Tuning a nanobody against a Marasmiineae NAD(P)-binding protein

The starting design is a 126-residue nanobody that lays its long CDR3 loop along a strand of its target, an NAD(P)-binding protein from Marasmiineae, while its other loops and framework rest against a helix.

The target, possibly one domain of the protein: MSQESEYNRVILVTGSNTGIGFQLVRLLAAKGHTVYLAARRVDAGKEAQQKLKTEHGLEVKFVHLDLHDIKSIETAKDTIEKEEGRLDVLVNNAGMASSTDLDHPSNRSTSDSTT

The starting nanobody: QVQLVESGGGPVEAGGSLRLSCAASGRVSRNIVFAWFRQAPGKEREFLSVLVFSLNLSSIADSVKGRFTMSRDPAKITVYLQMNGLKPEDTAVYYCAAVRMIYNPSEPLSSSGVDWGQGTQVTVSS

Modelled complex:
Amino acid sequence: MSQESEYNRVILVTGSNTGIGFQLVRLLAAKGHTVYLAARRVDAGKEAQQKLKTEHGLEVKFVHLDLHDIKSIETAKDTIEKEEGRLDVLVNNAGMASSTDLDHPSNRSTSDSTT
Amino acid sequence: QVQLVESGGGPVEAGGSLRLSCAASGRVSRNIVFAWFRQAPGKEREFLSVLVFSLNLSSIADSVKGRFTMSRDPAKITVYLQMNGLKPEDTAVYYCAAVRMIYNPSEPLSSSGVDWGQGTQVTVSS
């Protein structure tokens, strides 16, 4: 009946409230995966989560994740393991410069180089 | 780190076609996500397409659906953006971007992020 039951992966995409991460979360969720949208700022992550629901009809899960905070990283991993029992795929989109506008050096280097 | 080289840009007449390429080199594997963006002068960067390379799973932005198609060469960690029916409003710098996917992760998160190409200019004359 449904192809989604044969292709259900638990996926974490870091820094996914904007840019490539957001688009990847949208694509993967639309294919029926269990996707965790992760953001350093909770309000930005919740806003992106709501945008996916409102504009695309997609339900994704959210975790707070700050790559500069080891406890935040461990908490996010523990949450996913507790809720899902596994993590199948990690897309580490955030890197060490996970700002909401970090997408291309020429576009944002002069205005967002505060960190 | 992944180095990305775009090619295939240039001048083209309205109604024409171009095929952009983005080749990845360096520490590459098939576990990679590619994306295309464009930025016209004075405009915000616009998402065009994303492709999960190992799965050949892709999506294209609604604004260019039907005209633009993203594809891959599985032999050469390379993706393409086929652009048909080009219009003057498609004039922009086109950027390739990539980020890694890690299957069955067992190690702490790394500091890797998005790798960007230098961009290739597409100029559509009327």

Every structure and outcome here comes from computation, and none has been measured. Numbering runs sequentially along each chain, without an antibody scheme.

Binder V33, A35, F37, F47 and L57 cover target helix residues I20, Q23, L24, L27 and K31. In CDR3, V99 and M101 cover target V89 and V91, while binder I102 and N104 form backbone hydrogen bonds with target L90 and D88. All swaps are in the binder, and each mutant is compared with the reference, the best design so far.

Q: What do V99D and G113Y do in CDR3?

A: They are predicted to be very harmful. Originally V99 rests on target V91, and binder G113 grazes target N92 and G95. The mutant cannot be placed reliably, so its contacts are unknown. A charge against a greasy strand could be responsible, as could a ring replacing a flexible glycine.

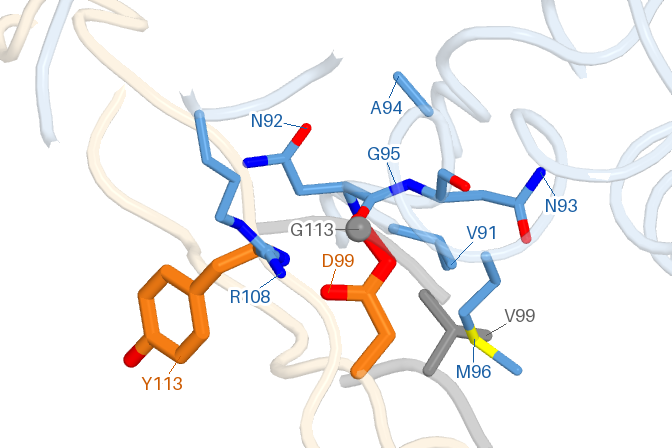
V99D and G113Y near target V91, N92 and G95, with old side chains gray, new ones orange and target residues blue. Only one of the repeated predictions is pictured each time, with dashes for its possible hydrogen bonds; a bond that most other predictions lack is treated as absent in the text.

Q: How does S59D fare in CDR2?

A: It is predicted to be harmless, without improving on the reference. Serine touches target L27, whereas aspartate forms a salt bridge with target R26, apparently an even trade.

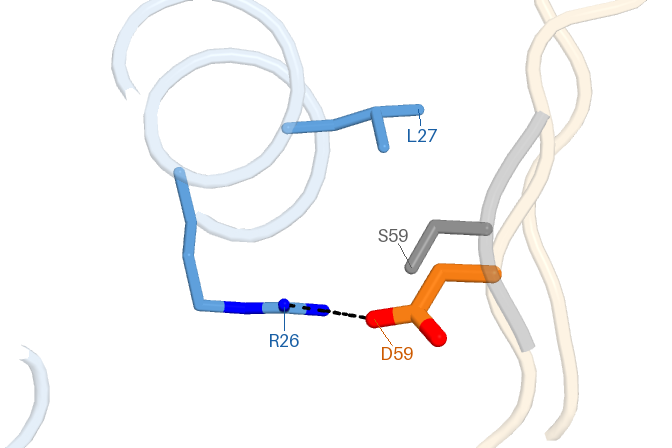
S59D beside target R26 and L27.

Q: What about V99A with Y103F, both in CDR3?

A: This mutant is predicted to bind worse. Either ring at 103 lies against target V89, but alanine only brushes target V91, N92 and M96. Losing valine's snug contact with V91 is the likelier cause, though the pair does not isolate it.

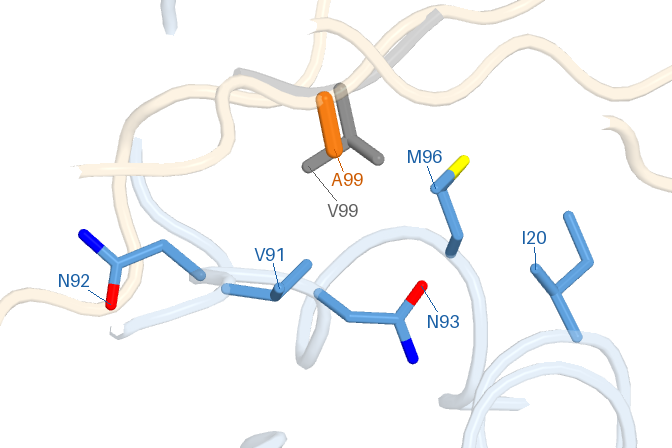
V99A among target V91, N92 and M96.

Q: What happens with V50P in CDR2?

A: Binding is less likely, by the model. Valine skims target Q23 and L27, and proline sits more firmly on Q23, so contacts do not explain the loss. Proline may disturb the nanobody's own strand.

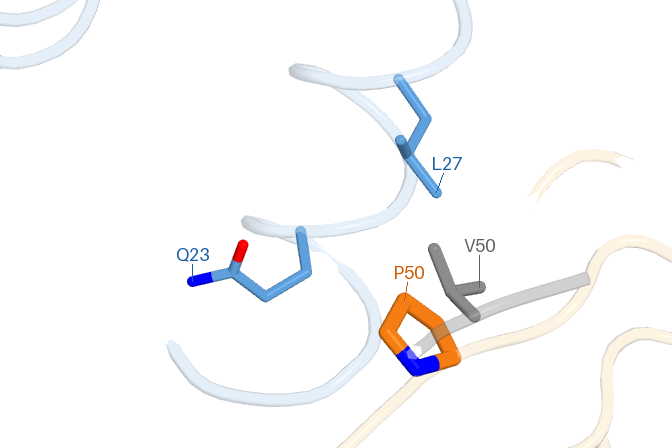
V50P beside target Q23 and L27.

Q: And S59P, in the same loop?

A: It is predicted to destabilize the complex greatly. Serine's contact with target L27 gives way to a model with no dependable placement. Since aspartate is tolerated here, proline's rigid backbone and missing amide hydrogen are plausible causes.

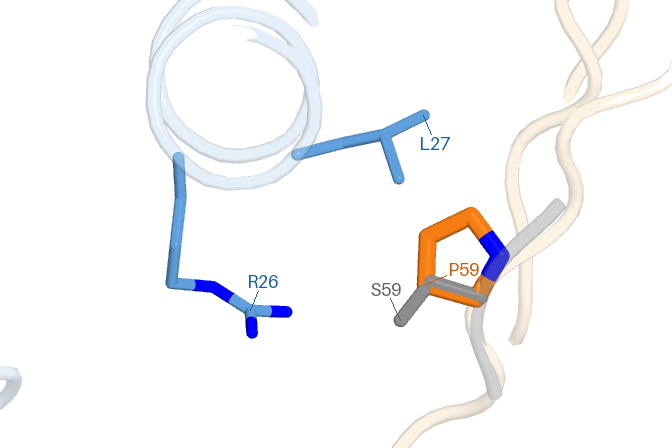
S59P near target R26 and L27.

Q: What comes of L57W in CDR2 with A97V in CDR3?

A: The pair is predicted to be harmful. Tryptophan keeps leucine's contacts with target L27 and K31 and adds E4, L28 and H33. Valine presses on target I20, which alanine hardly reaches. Binder F37, S111 and S112 gain contacts too, leaving the loss unexplained: a larger interface need not be a better one.

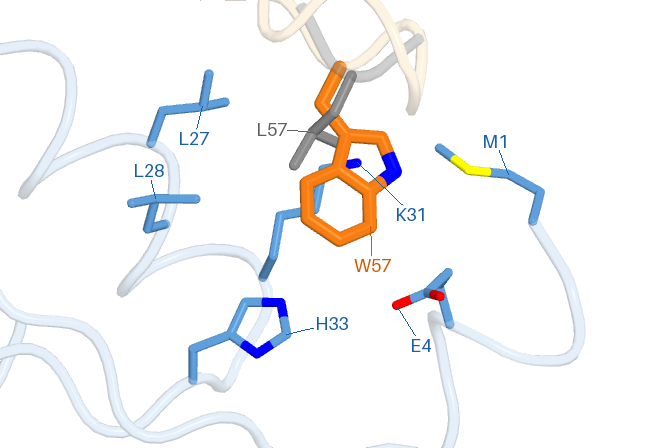
L57W among target E4, L27, L28, K31 and H33.

Q: How do M101I and N104H affect CDR3?

A: They are predicted to weaken binding. Methionine spans target V89 and V91, but isoleucine reaches only V91, and histidine loses the backbone bond to target D88. The nanobody shifts, pulling its V99 off target V91 and its P105 off target L90. Either swap might upset the pairing along the strand.

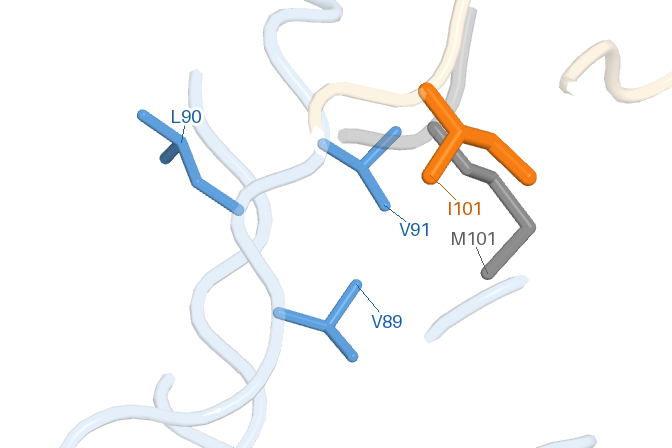
M101I beside target V89, L90 and V91.

Q: Further along CDR3, what do S110K and S111Y do?

A: Predicted binding is about unchanged, so the start remains the reference. Position 110 loses its backbone hydrogen bond to target N92, while 111 moves from target M96 onto N92 and G95, perhaps compensating.

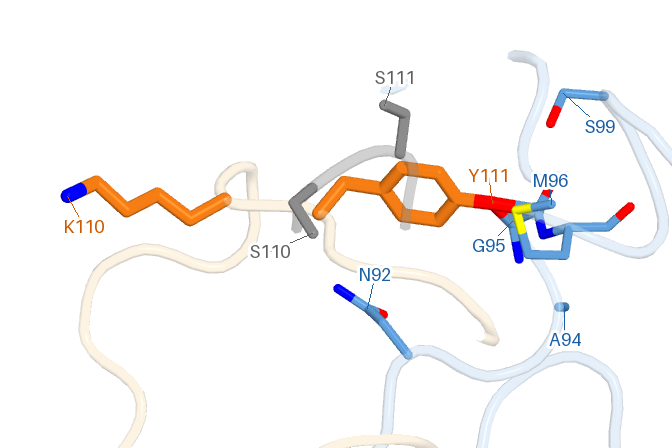
S110K and S111Y near target N92, G95 and M96.

Q: What if Y103F is paired with S110R?

A: The pair is predicted to be helpful and becomes the reference. The ring stays on target V89, arginine keeps serine's backbone bond to target N92, and binder L109 newly reaches target L12. Neither swap can be credited alone, but the result points further toward V99A as the earlier liability.

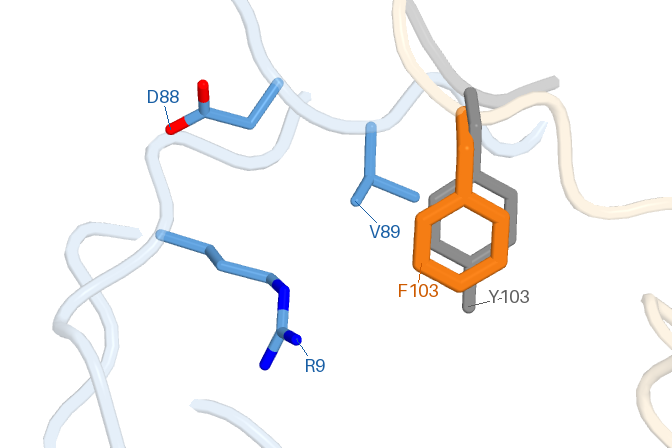
Y103F beside target R9, D88 and V89.

Q: On this background, how do the CDR3 swaps V99I and S112G fare?

A: They are predicted to be neutral and are not kept. Isoleucine retains valine's contacts with target V91 and N93 and adds I20. Glycine preserves the backbone bond to target A94, which needs no side chain, and binder G113 gains one to target N92.

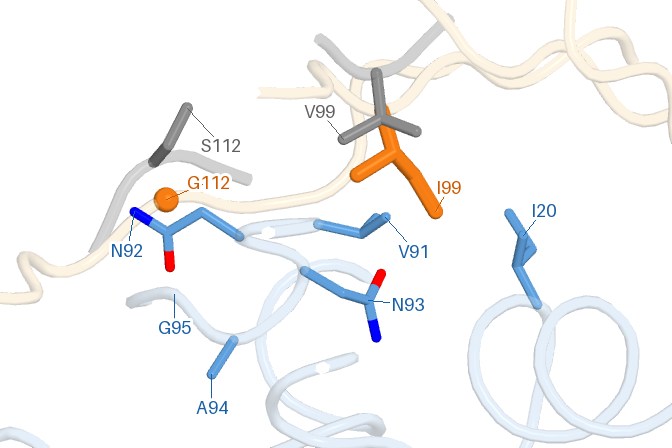
V99I and S112G among target I20, V91, N93 and A94.

Q: What about R110K with S112Y?

A: The model finds binding about as likely, and the reference stands. Lysine keeps the backbone bond to target N92. Tyrosine leans on that same residue but gives up serine's backbone bond to target A94, and binder L109 leaves target L12.

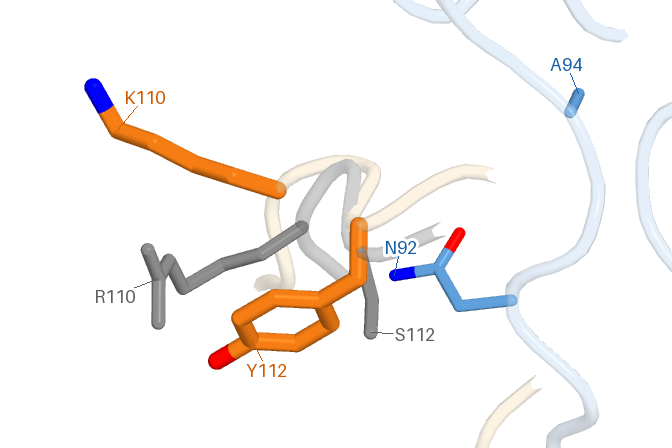
R110K and S112Y beside target N92 and A94.

Q: What does R100Y do in CDR3?

A: It is predicted to destabilize the complex. Both residues only skirt target L90, V91 and N92, so the contacts offer no explanation.

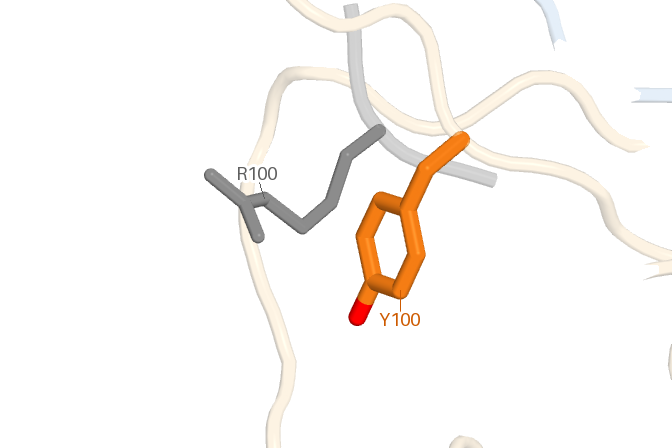
R100Y, with no target residue close enough to draw.

Q: How does V50I in CDR2 combine with I102E in CDR3?

A: This mutant is predicted to bind better and becomes the reference. I50 extends valine's contact with target Q23 to L24, a natural partner for a larger hydrophobic group. E102 stops packing against target L90 but keeps their backbone bond. Binder P105 gains target D88 and binder G113 bonds to target N92, while binder L109 and R110 lose target L12 and N92, respectively. The swaps' contributions cannot be separated.

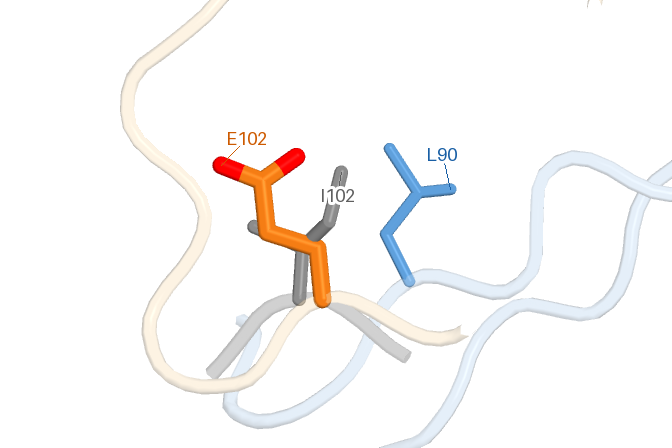
I102E beside target L90.

Q: What happens with L109P in CDR3?

A: It is predicted to stabilize the complex and is carried forward. Proline keeps leucine's contacts with target L65, I73 and L90, dropping K77. Binder E102 and R110 gain hydrogen bonds to target N92 as binder S112 loses one, and binder P105 leaves target D88. Proline may hold the loop in a useful bend while still covering the hydrophobic patch.

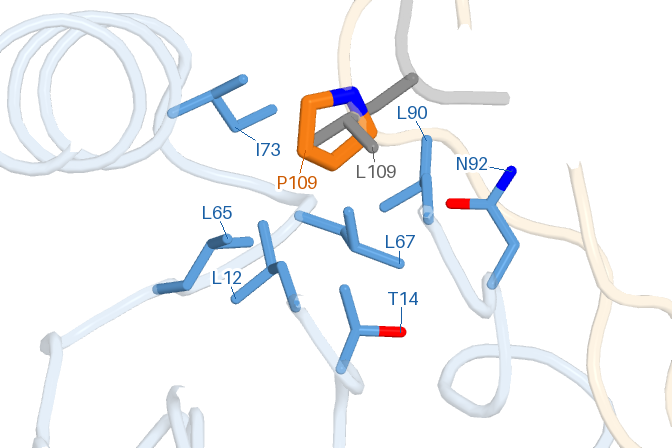
L109P among target L65, I73, L90 and N92.

Q: And nearby S111F?

A: It is predicted to make little difference and is not kept. Serine scarcely meets the target, whereas phenylalanine lies against target L67, H68, G95 and M96. Binder P109 loses target I73, which may offset the gain.

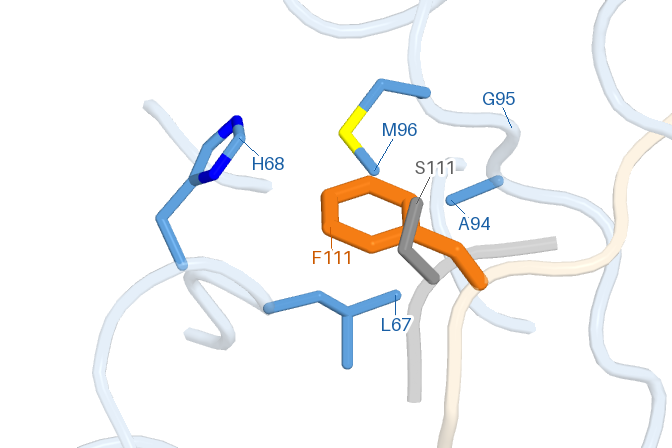
S111F among target L67, H68, G95 and M96.

Q: What do S58K in CDR2 and D115I in CDR3 do?

A: They are predicted to be harmless, and the reference stays. Before and after, 58 only grazes target L27 and 115 has no lasting contact, which fits a neutral result. Binder V99 gains target I20, and binder R100 gains a backbone bond to target N92 as binder E102 loses its bond there.

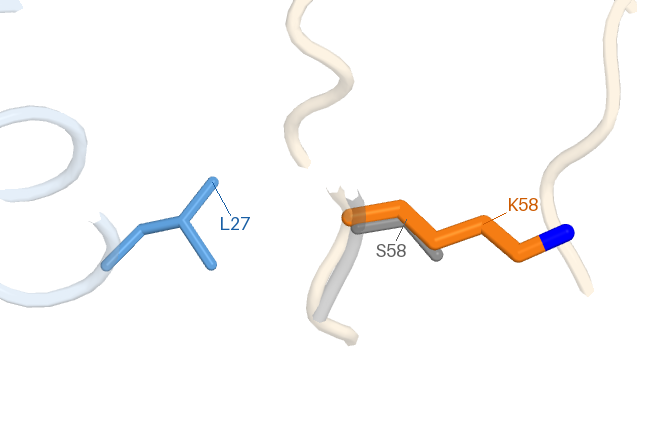
S58K near target L27.

The best design carries V50I, I102E, Y103F, L109P and S110R. It is predicted to bind far better than the start, with a confidently modelled interface.

Its sequence: QVQLVESGGGPVEAGGSLRLSCAASGRVSRNIVFAWFRQAPGKEREFLSILVFSLNLSSIADSVKGRFTMSRDPAKITVYLQMNGLKPEDTAVYYCAAVRMEFNPSEPPRSSGVDWGQGTQVTVSS

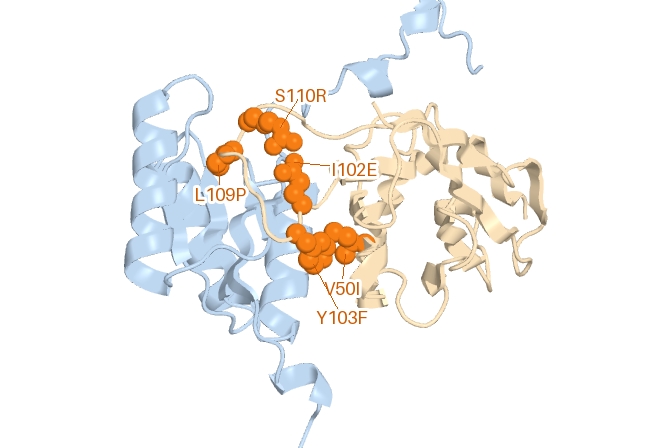
The final complex, with the target pale blue, the binder pale orange and side chains changed from the start as orange spheres.

The predictions favor a binder that covers the target helix with hydrophobic side chains and pairs backbones along target D88 to A94. On the helix side, binder V33, A35, F37, F47, I50, L57, V114 and W116 carry the interface. Along the strand, the favored binder has valine or isoleucine at 99, methionine at 101 and an aromatic ring at 103, with proline at 109 over the neighboring hydrophobic patch. Binder positions 102, 104, 110, 112 and 113 supply backbone bonds. Among these, 102, 110 and 112 accept varied side chains, and E102 and R110 each arrive in a helpful pair.

The predictions argue against proline at binder positions 50 and 59 and tyrosine at 100. Less certainly, because they come in pairs, they disfavor a small or charged residue at 99, along with G113Y, L57W, A97V, M101I and N104H. Aromatic bulk at 111 adds contacts without a predicted benefit, so preserving the backbone pairing and the hydrophobic fit looks more useful than simply touching more of the target.